Client: The target is gluconokinase from Parasitengona.

Target sequence: MVKVFIVFGPAGCGKTSVATSLAQAFNAPFIEGDTLHSKENIEKMRNGIPLTDNDRWQWLRSIRDNFVKLAQNLNADKLVFVTCSALKLSYRTVLREVGEKNITVAFICLRASRNNLSQRLTNRKGHYMSASMLDSQLEIFEEPKEDEPNVWFVDANQKLEDIISQLKNRINSSIL

Starting binder: NDLSKEEEKEAQKFMNYLIILEAEGSDDFALKMYEEYKEKYKNSKKQLKKIEALYEYLQTIGDMEASFKYLNELLKQ

Here is the predicted structure of the unmutated complex.
Amino acid sequence: MVKVFIVFGPAGCGKTSVATSLAQAFNAPFIEGDTLHSKENIEKMRNGIPLTDNDRWQWLRSIRDNFVKLAQNLNADKLVFVTCSALKLSYRTVLREVGEKNITVAFICLRASRNNLSQRLTNRKGHYMSASMLDSQLEIFEEPKEDEPNVWFVDANQKLEDIISQLKNRINSSIL
Amino acid sequence: NDLSKEEEKEAQKFMNYLIILEAEGSDDFALKMYEEYKEKYKNSKKQLKKIEALYEYLQTIGDMEASFKYLNELLKQ
């Protein structure tokens, strides 16, 4: 059974830092989902044209197909870590449609207060700033409800090292 | 130090991309692209000033429309 963990949350939550630290700790592959947009989507964005939900379905399927293909070439009990700004339930639903019984998908939802997220965004560069694009994302963020399957909630207000320690322990317990 | 018209168009497309990535919540990837842009145009002081000003503006929270308006002002310089 190959286990795929998708780390997600709004801007500033530390998605890539968490996912890359876990991948390193487990000597596992990492896929940055935001790099997998089609040439067509990239060209739209390069021309200053925002993406629609219809533009995102192909991208989400590409992320899924990419990690499924990678997992099919792995031994049992191996891990794959993925990042995606999967803010809506419908996006997460596409990512769950793996079609393989030997592959499981779990989501790691990084939860942080708005103040903490804003502070992280302004402090990442040594600059003191506030983030209005963060507010736009928080408005569209469909945080998983209790009945959404295979979602792990993580308090991302903690230091990165504490987040990683807690996730390592939980992941190790899940594979034993 | 001066870019050709074609290189300026490519730089503008890169800056458009950066704005949209930030708006999509792809902030970690946007940072990666910002660093890549700085390396690509490291010999153009004019372009470095533009991307640094834009990235600082994005971190200071322009909405998408405001960010494109700001980019248009930068391109006139």

Consultant: All structures and outcomes here are computed predictions, not laboratory measurements.

Client: Round one swaps the binder's aspartate 28 to glutamate and threonine 60 to glycine. What happens?

Consultant: Asp28 hydrogen-bonds to the target's Thr16 and pairs with Arg124, while Thr60 grazes Met129 and Ser130. The modelled interface improves, making this the incumbent. Glu28 gives up the salt bridge but hydrogen-bonds to the target backbone at Lys15, Thr16 and Ser17. Its extra length probably reaches amide groups that suit a carboxylate, though Gly60 may also contribute.

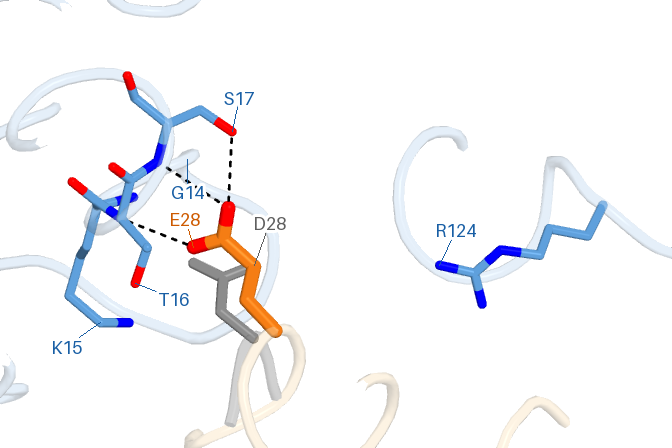
Aspartate 28 to glutamate near target Lys15, Thr16 and Ser17, with the old side chain gray, the new orange and the target blue. In every panel, a dashed line is a polar contact in that particular model; the text follows the consensus of the predictions, so the two can differ.

Client: What about alanine 23 to glycine with aspartate 27 to glutamate?

Consultant: Ala23 rests against the target's Met133. Asp27 contacts Ala11 and Leu121 and hydrogen-bonds to Gly12's backbone. The modelled interface deteriorates sharply. No reliable placement emerges; glycine may loosen the first helix, or glutamate may be too long.

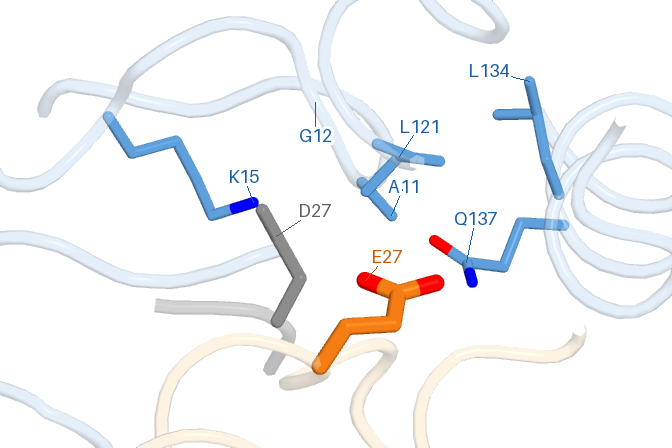
Aspartate 27 to glutamate near target Ala11, Gly12 and Leu121.

Client: And asparagine 1 to glutamine with glutamate 56 to aspartate?

Consultant: Asn1 has no lasting contact, and Glu56 only brushes the target's Met129. A large deterioration follows, leaving the binder's position uncertain. Such slight contacts don't explain it.

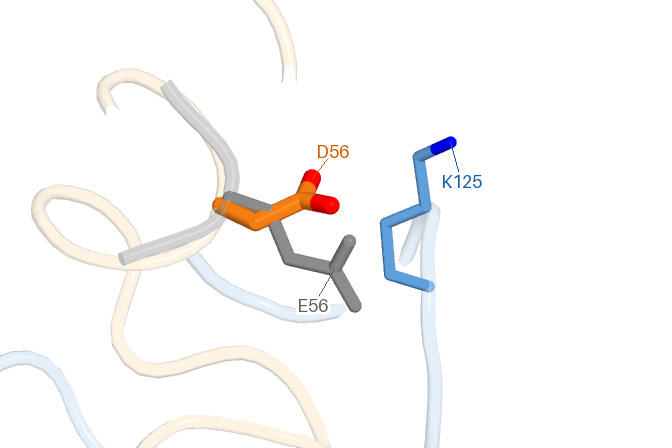
Glutamate 56 to aspartate near target Lys125.

Client: Next come glutamate 10 to alanine, alanine 23 to glycine and glycine 62 to lysine.

Consultant: On the target, Glu10 pairs with Arg46, Ala23 touches Met133, and Gly62's backbone hydrogen-bonds to Ser132. The modelled interface deteriorates badly, with no dependable arrangement. Lost charge pairing, a looser helix or a crowded loop could each be responsible.

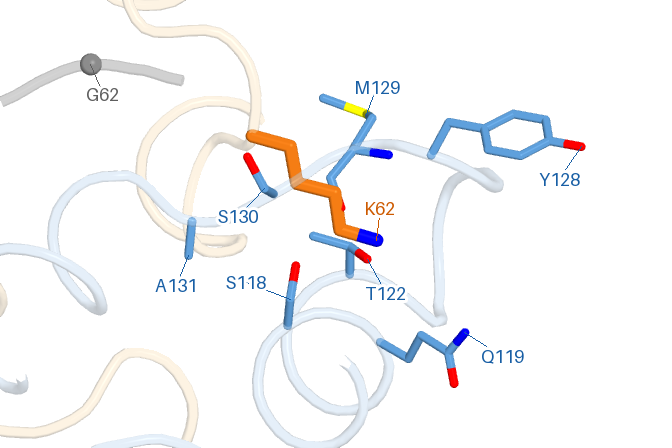
Glycine 62 to lysine near target Met129, Ser130 and Ala131.

Client: How do lysine 13 to histidine and glutamate 24 to glutamine fare?

Consultant: Lys13 forms a salt bridge with the target's Glu43 and lies against Arg46; Glu24 pairs with Arg56. Here the deterioration is large. The binder sits differently, His13 holding no contact and Gln24 skimming Thr35. Removing two complementary charges probably costs it its orientation.

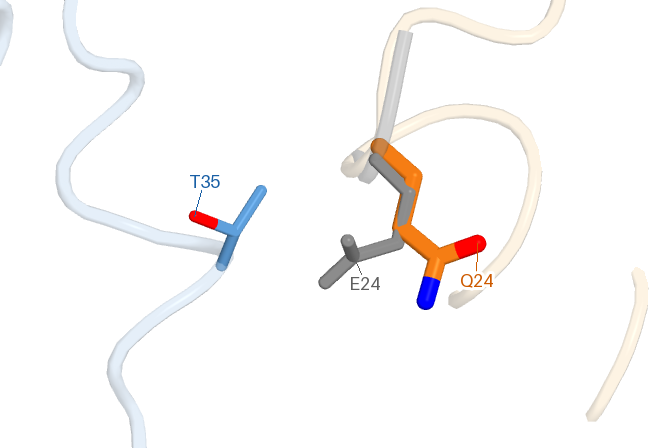
Glutamate 24 to glutamine near target Thr35.

Client: Suppose we swap lysine 13 to serine, phenylalanine 14 to leucine and alanine 23 to leucine.

Consultant: Lys13 engages the target's Glu43 and Arg46, Phe14 grazes Arg46, and Ala23 meets Met133. The modelled interface deteriorates. Both leucines keep the old contacts and Ser13 hydrogen-bonds to Arg46, but the Glu43 salt bridge disappears. That loss may outweigh gains elsewhere, including binder Asp27 pairing with target Lys15.

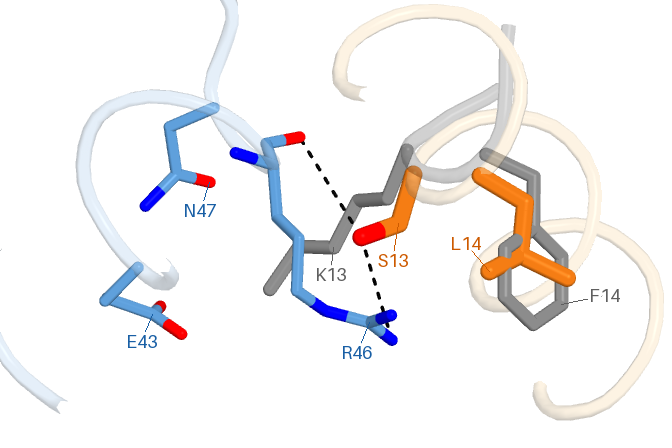
Lysine 13 to serine and phenylalanine 14 to leucine near target Glu43, Arg46 and Asn47.

Client: What of alanine 23 to isoleucine, phenylalanine 29 to isoleucine and serine 67 to leucine?

Consultant: Ala23 and, faintly, Ser67 touch the target's Met133, while Phe29 covers Glu32, Asp34 and Thr35. The modelled interface deteriorates severely, and no convincing placement remains. Isoleucine branches close to the backbone, so it may fit poorly where a small methyl or flat ring sits.

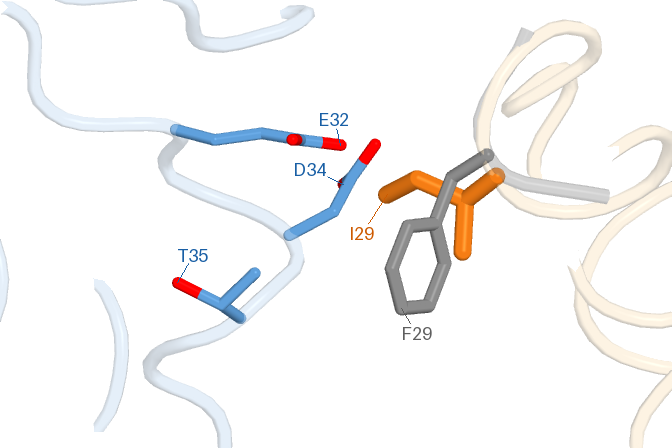
Phenylalanine 29 to isoleucine near target Glu32, Asp34 and Thr35.

Client: Now take alanine 23 to valine, aspartate 27 to glutamate and glycine 60 to histidine.

Consultant: Ala23 contacts the target's Met133, Asp27 sits by Ala11, Gly12 and Leu121, and Gly60 skims the loop from Met129 to Ser132. This round brings a steep deterioration. The binder shifts: Val23 loses Met133, Glu27 loses Leu121, and Glu28 drops hydrogen bonds to Lys15 and Ser17. Added bulk plausibly displaces it.

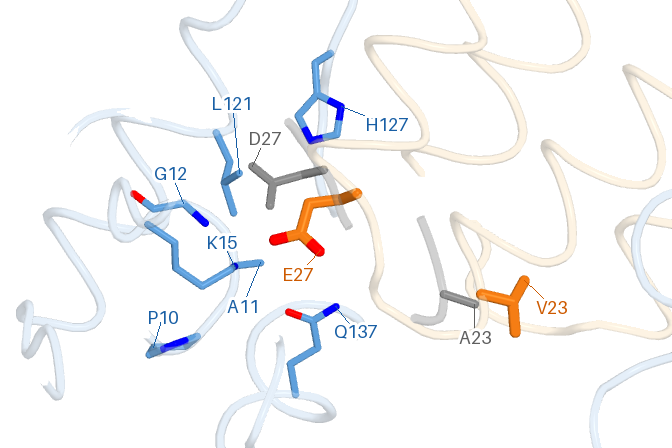
Aspartate 27 to glutamate and alanine 23 to valine near target Ala11, Gly12 and Leu121.

Client: And glutamate 10 to alanine, leucine 31 to valine and glycine 60 to methionine?

Consultant: Glu10 pairs with the target's Arg46, Leu31 leans on Arg124, and Gly60 borders the Met129 loop. The modelled interface deteriorates greatly, without a trustworthy placement. Alanine cannot pair with arginine, valine has less reach, and methionine may crowd the loop; their shares are unclear.

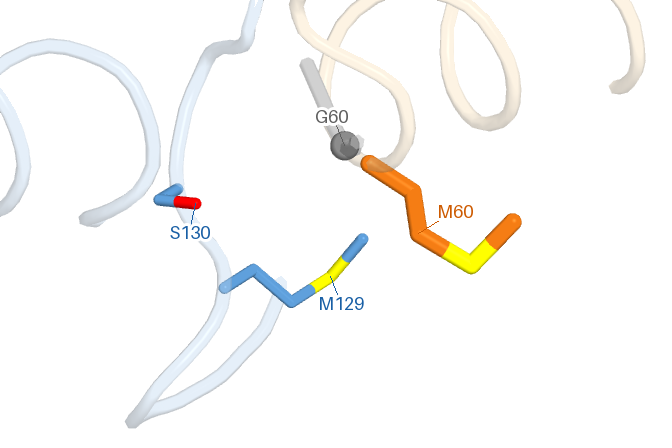
Glycine 60 to methionine near target Met129 and Ser130.

Client: What comes of asparagine 1 to glutamine, glutamate 56 to aspartate and isoleucine 61 to threonine?

Consultant: Asn1 makes no stable contact; Glu56 brushes the target's Met129, and Ile61 its Ser130 and Ser132. The modelled interface improves, and all three swaps enter the incumbent. Asp56 hydrogen-bonds to the target's His127, while Thr61 grazes Met129 and Ser130. Only Thr61 separates this from round three, so it makes the difference in this combination. Perhaps a smaller, polar residue suits that serine-bearing loop.

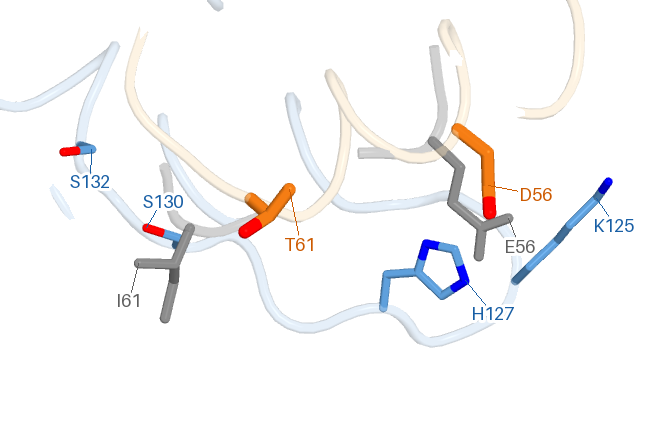
Isoleucine 61 to threonine and glutamate 56 to aspartate near target His127, Ser130 and Ser132.

Client: Consider glutamate 8 to glutamine, methionine 33 to lysine and glutamine 47 to methionine.

Consultant: None of the three consistently touches the target. The modelled interface deteriorates drastically. The binder has no reliable position, and the contacts offer no explanation.

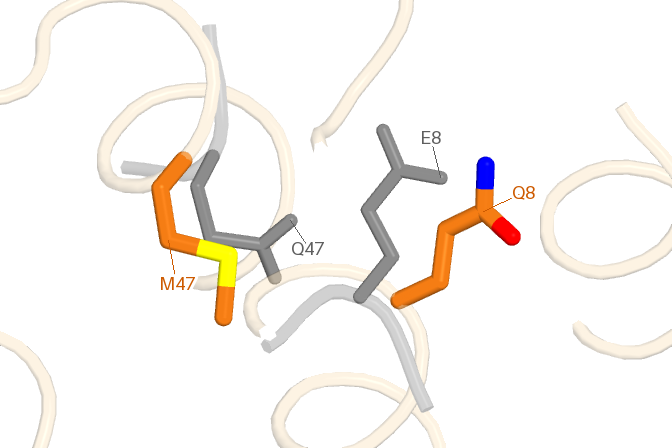
Glutamate 8 to glutamine and glutamine 47 to methionine, with no target residue close enough to draw.

Client: How about tyrosine 17 to glutamine with glutamate 28 to aspartate?

Consultant: Tyr17 lies on the target's Met45 and Arg46, and Glu28 binds the backbone from Lys15 to Ser17. The result is a large deterioration. The binder shifts, Gln17 moves to Thr35, Asp28 misses Lys15, and binder Glu10 and Lys13 lose their salt bridges. Both the ring's broad surface and glutamate's reach may help hold it in place.

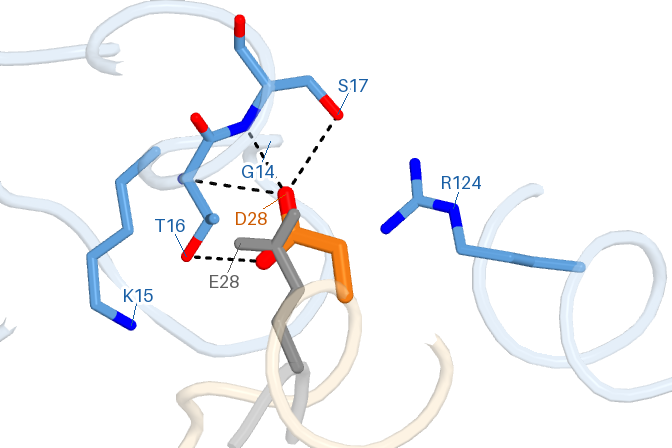
Glutamate 28 to aspartate near target Lys15, Thr16 and Ser17.

Client: And phenylalanine 29 to lysine with aspartate 63 to lysine?

Consultant: Phe29 covers the target's Glu32, Asp34 and Thr35; Asp63 lightly touches Ser132 and Met133. The modelled interface deteriorates heavily, with no credible placement. Despite the nearby acids, lysine may be a poor substitute for the ring, though the charge reversal at 63 could also be responsible.

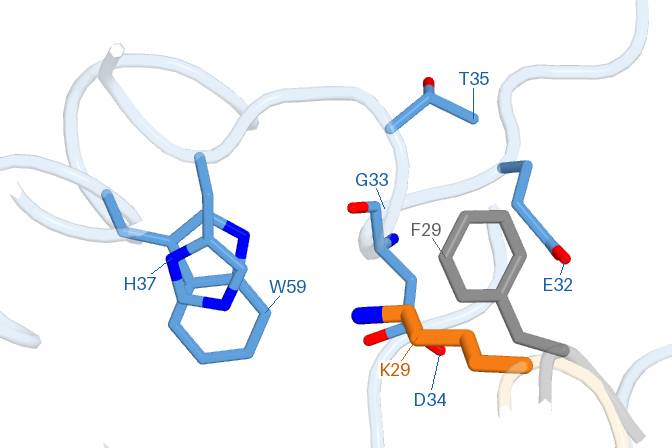
Phenylalanine 29 to lysine near target Glu32, Asp34 and Thr35.

Client: What follows from lysine 32 to arginine, methionine 33 to lysine and glutamine 47 to methionine?

Consultant: None has a persistent target contact beforehand. The modelled interface improves, and the incumbent takes all three. Binder Arg32 forms a salt bridge with target Glu32, while Lys33 and Met47 stay uninvolved. Arginine's long reach and broad charged tip are the likely help, although no variant tests it alone.

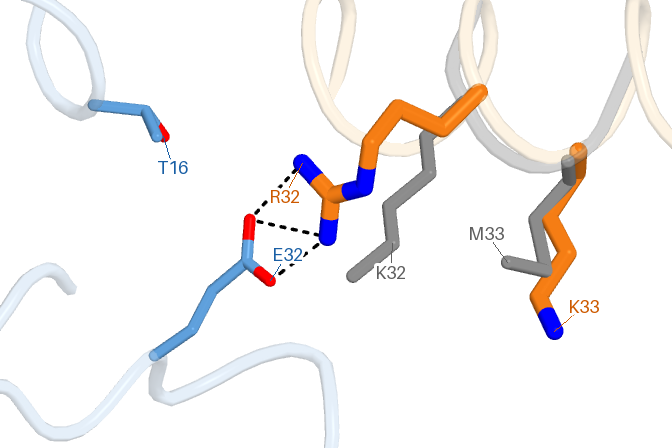
Lysine 32 to arginine and methionine 33 to lysine near target Thr16 and Glu32.

Client: What about aspartate 27 to glutamate, aspartate 56 to glutamate and glycine 62 to proline?

Consultant: Asp27 contacts the target's Ala11, Gly12 and Leu121 and now pairs with Arg124. Asp56 grazes Lys125, and Gly62 skims Ser130 through Met133. The modelled interface deteriorates. Glu27 keeps Ala11 and Gly12 but loses Leu121 and Arg124, suggesting the shorter acid fits better. Glu56 loses contact, and proline may also constrain the binder's loop.

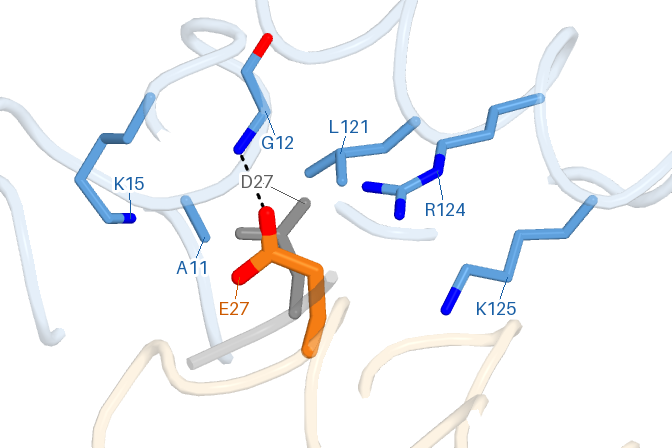
Aspartate 27 to glutamate near target Gly12, Leu121 and Arg124.

Client: Which design is best overall?

Consultant: The incumbent from round fourteen, which also carries the swaps of rounds one and ten. Its modelled interface is confidently predicted and greatly improved over the start.

Final binder: QDLSKEEEKEAQKFMNYLIILEAEGSDEFALRKYEEYKEKYKNSKKMLKKIEALYDYLQGTGDMEASFKYLNELLKQ

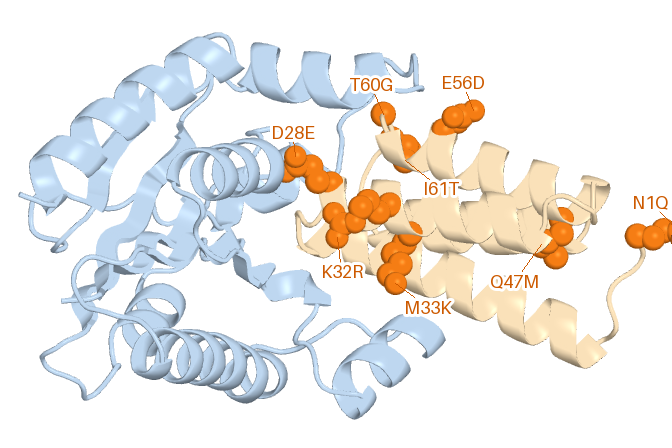
The final complex, with the target pale blue, the binder pale orange and changed side chains as orange spheres.

Client: What does this target want from a binder?

Consultant: The predictions favor two acids of different lengths: Asp27 by the target's Gly12 and Arg124, and Glu28 against its backbone from Lys15 to Ser17. They also favor complementary charges, with binder Glu10, Lys13, Glu24 and Arg32 meeting target Arg46, Glu43, Arg56 and Glu32, respectively.

For packing, they favor the binder's Tyr17 and Ile20 on the target's Met45, Phe29 on Asp34, and small Ala23 on Met133. The binder's loop appears best kept compact, with Gly60, Gly62 and a Thr61 whose backbone hydrogen-bonds to target Ser132.

They disfavor removing those charges or rings, lengthening Asp27, replacing Ala23 and adding bulk to that loop. Because the swaps come in groups, most of these single-position preferences remain inferences.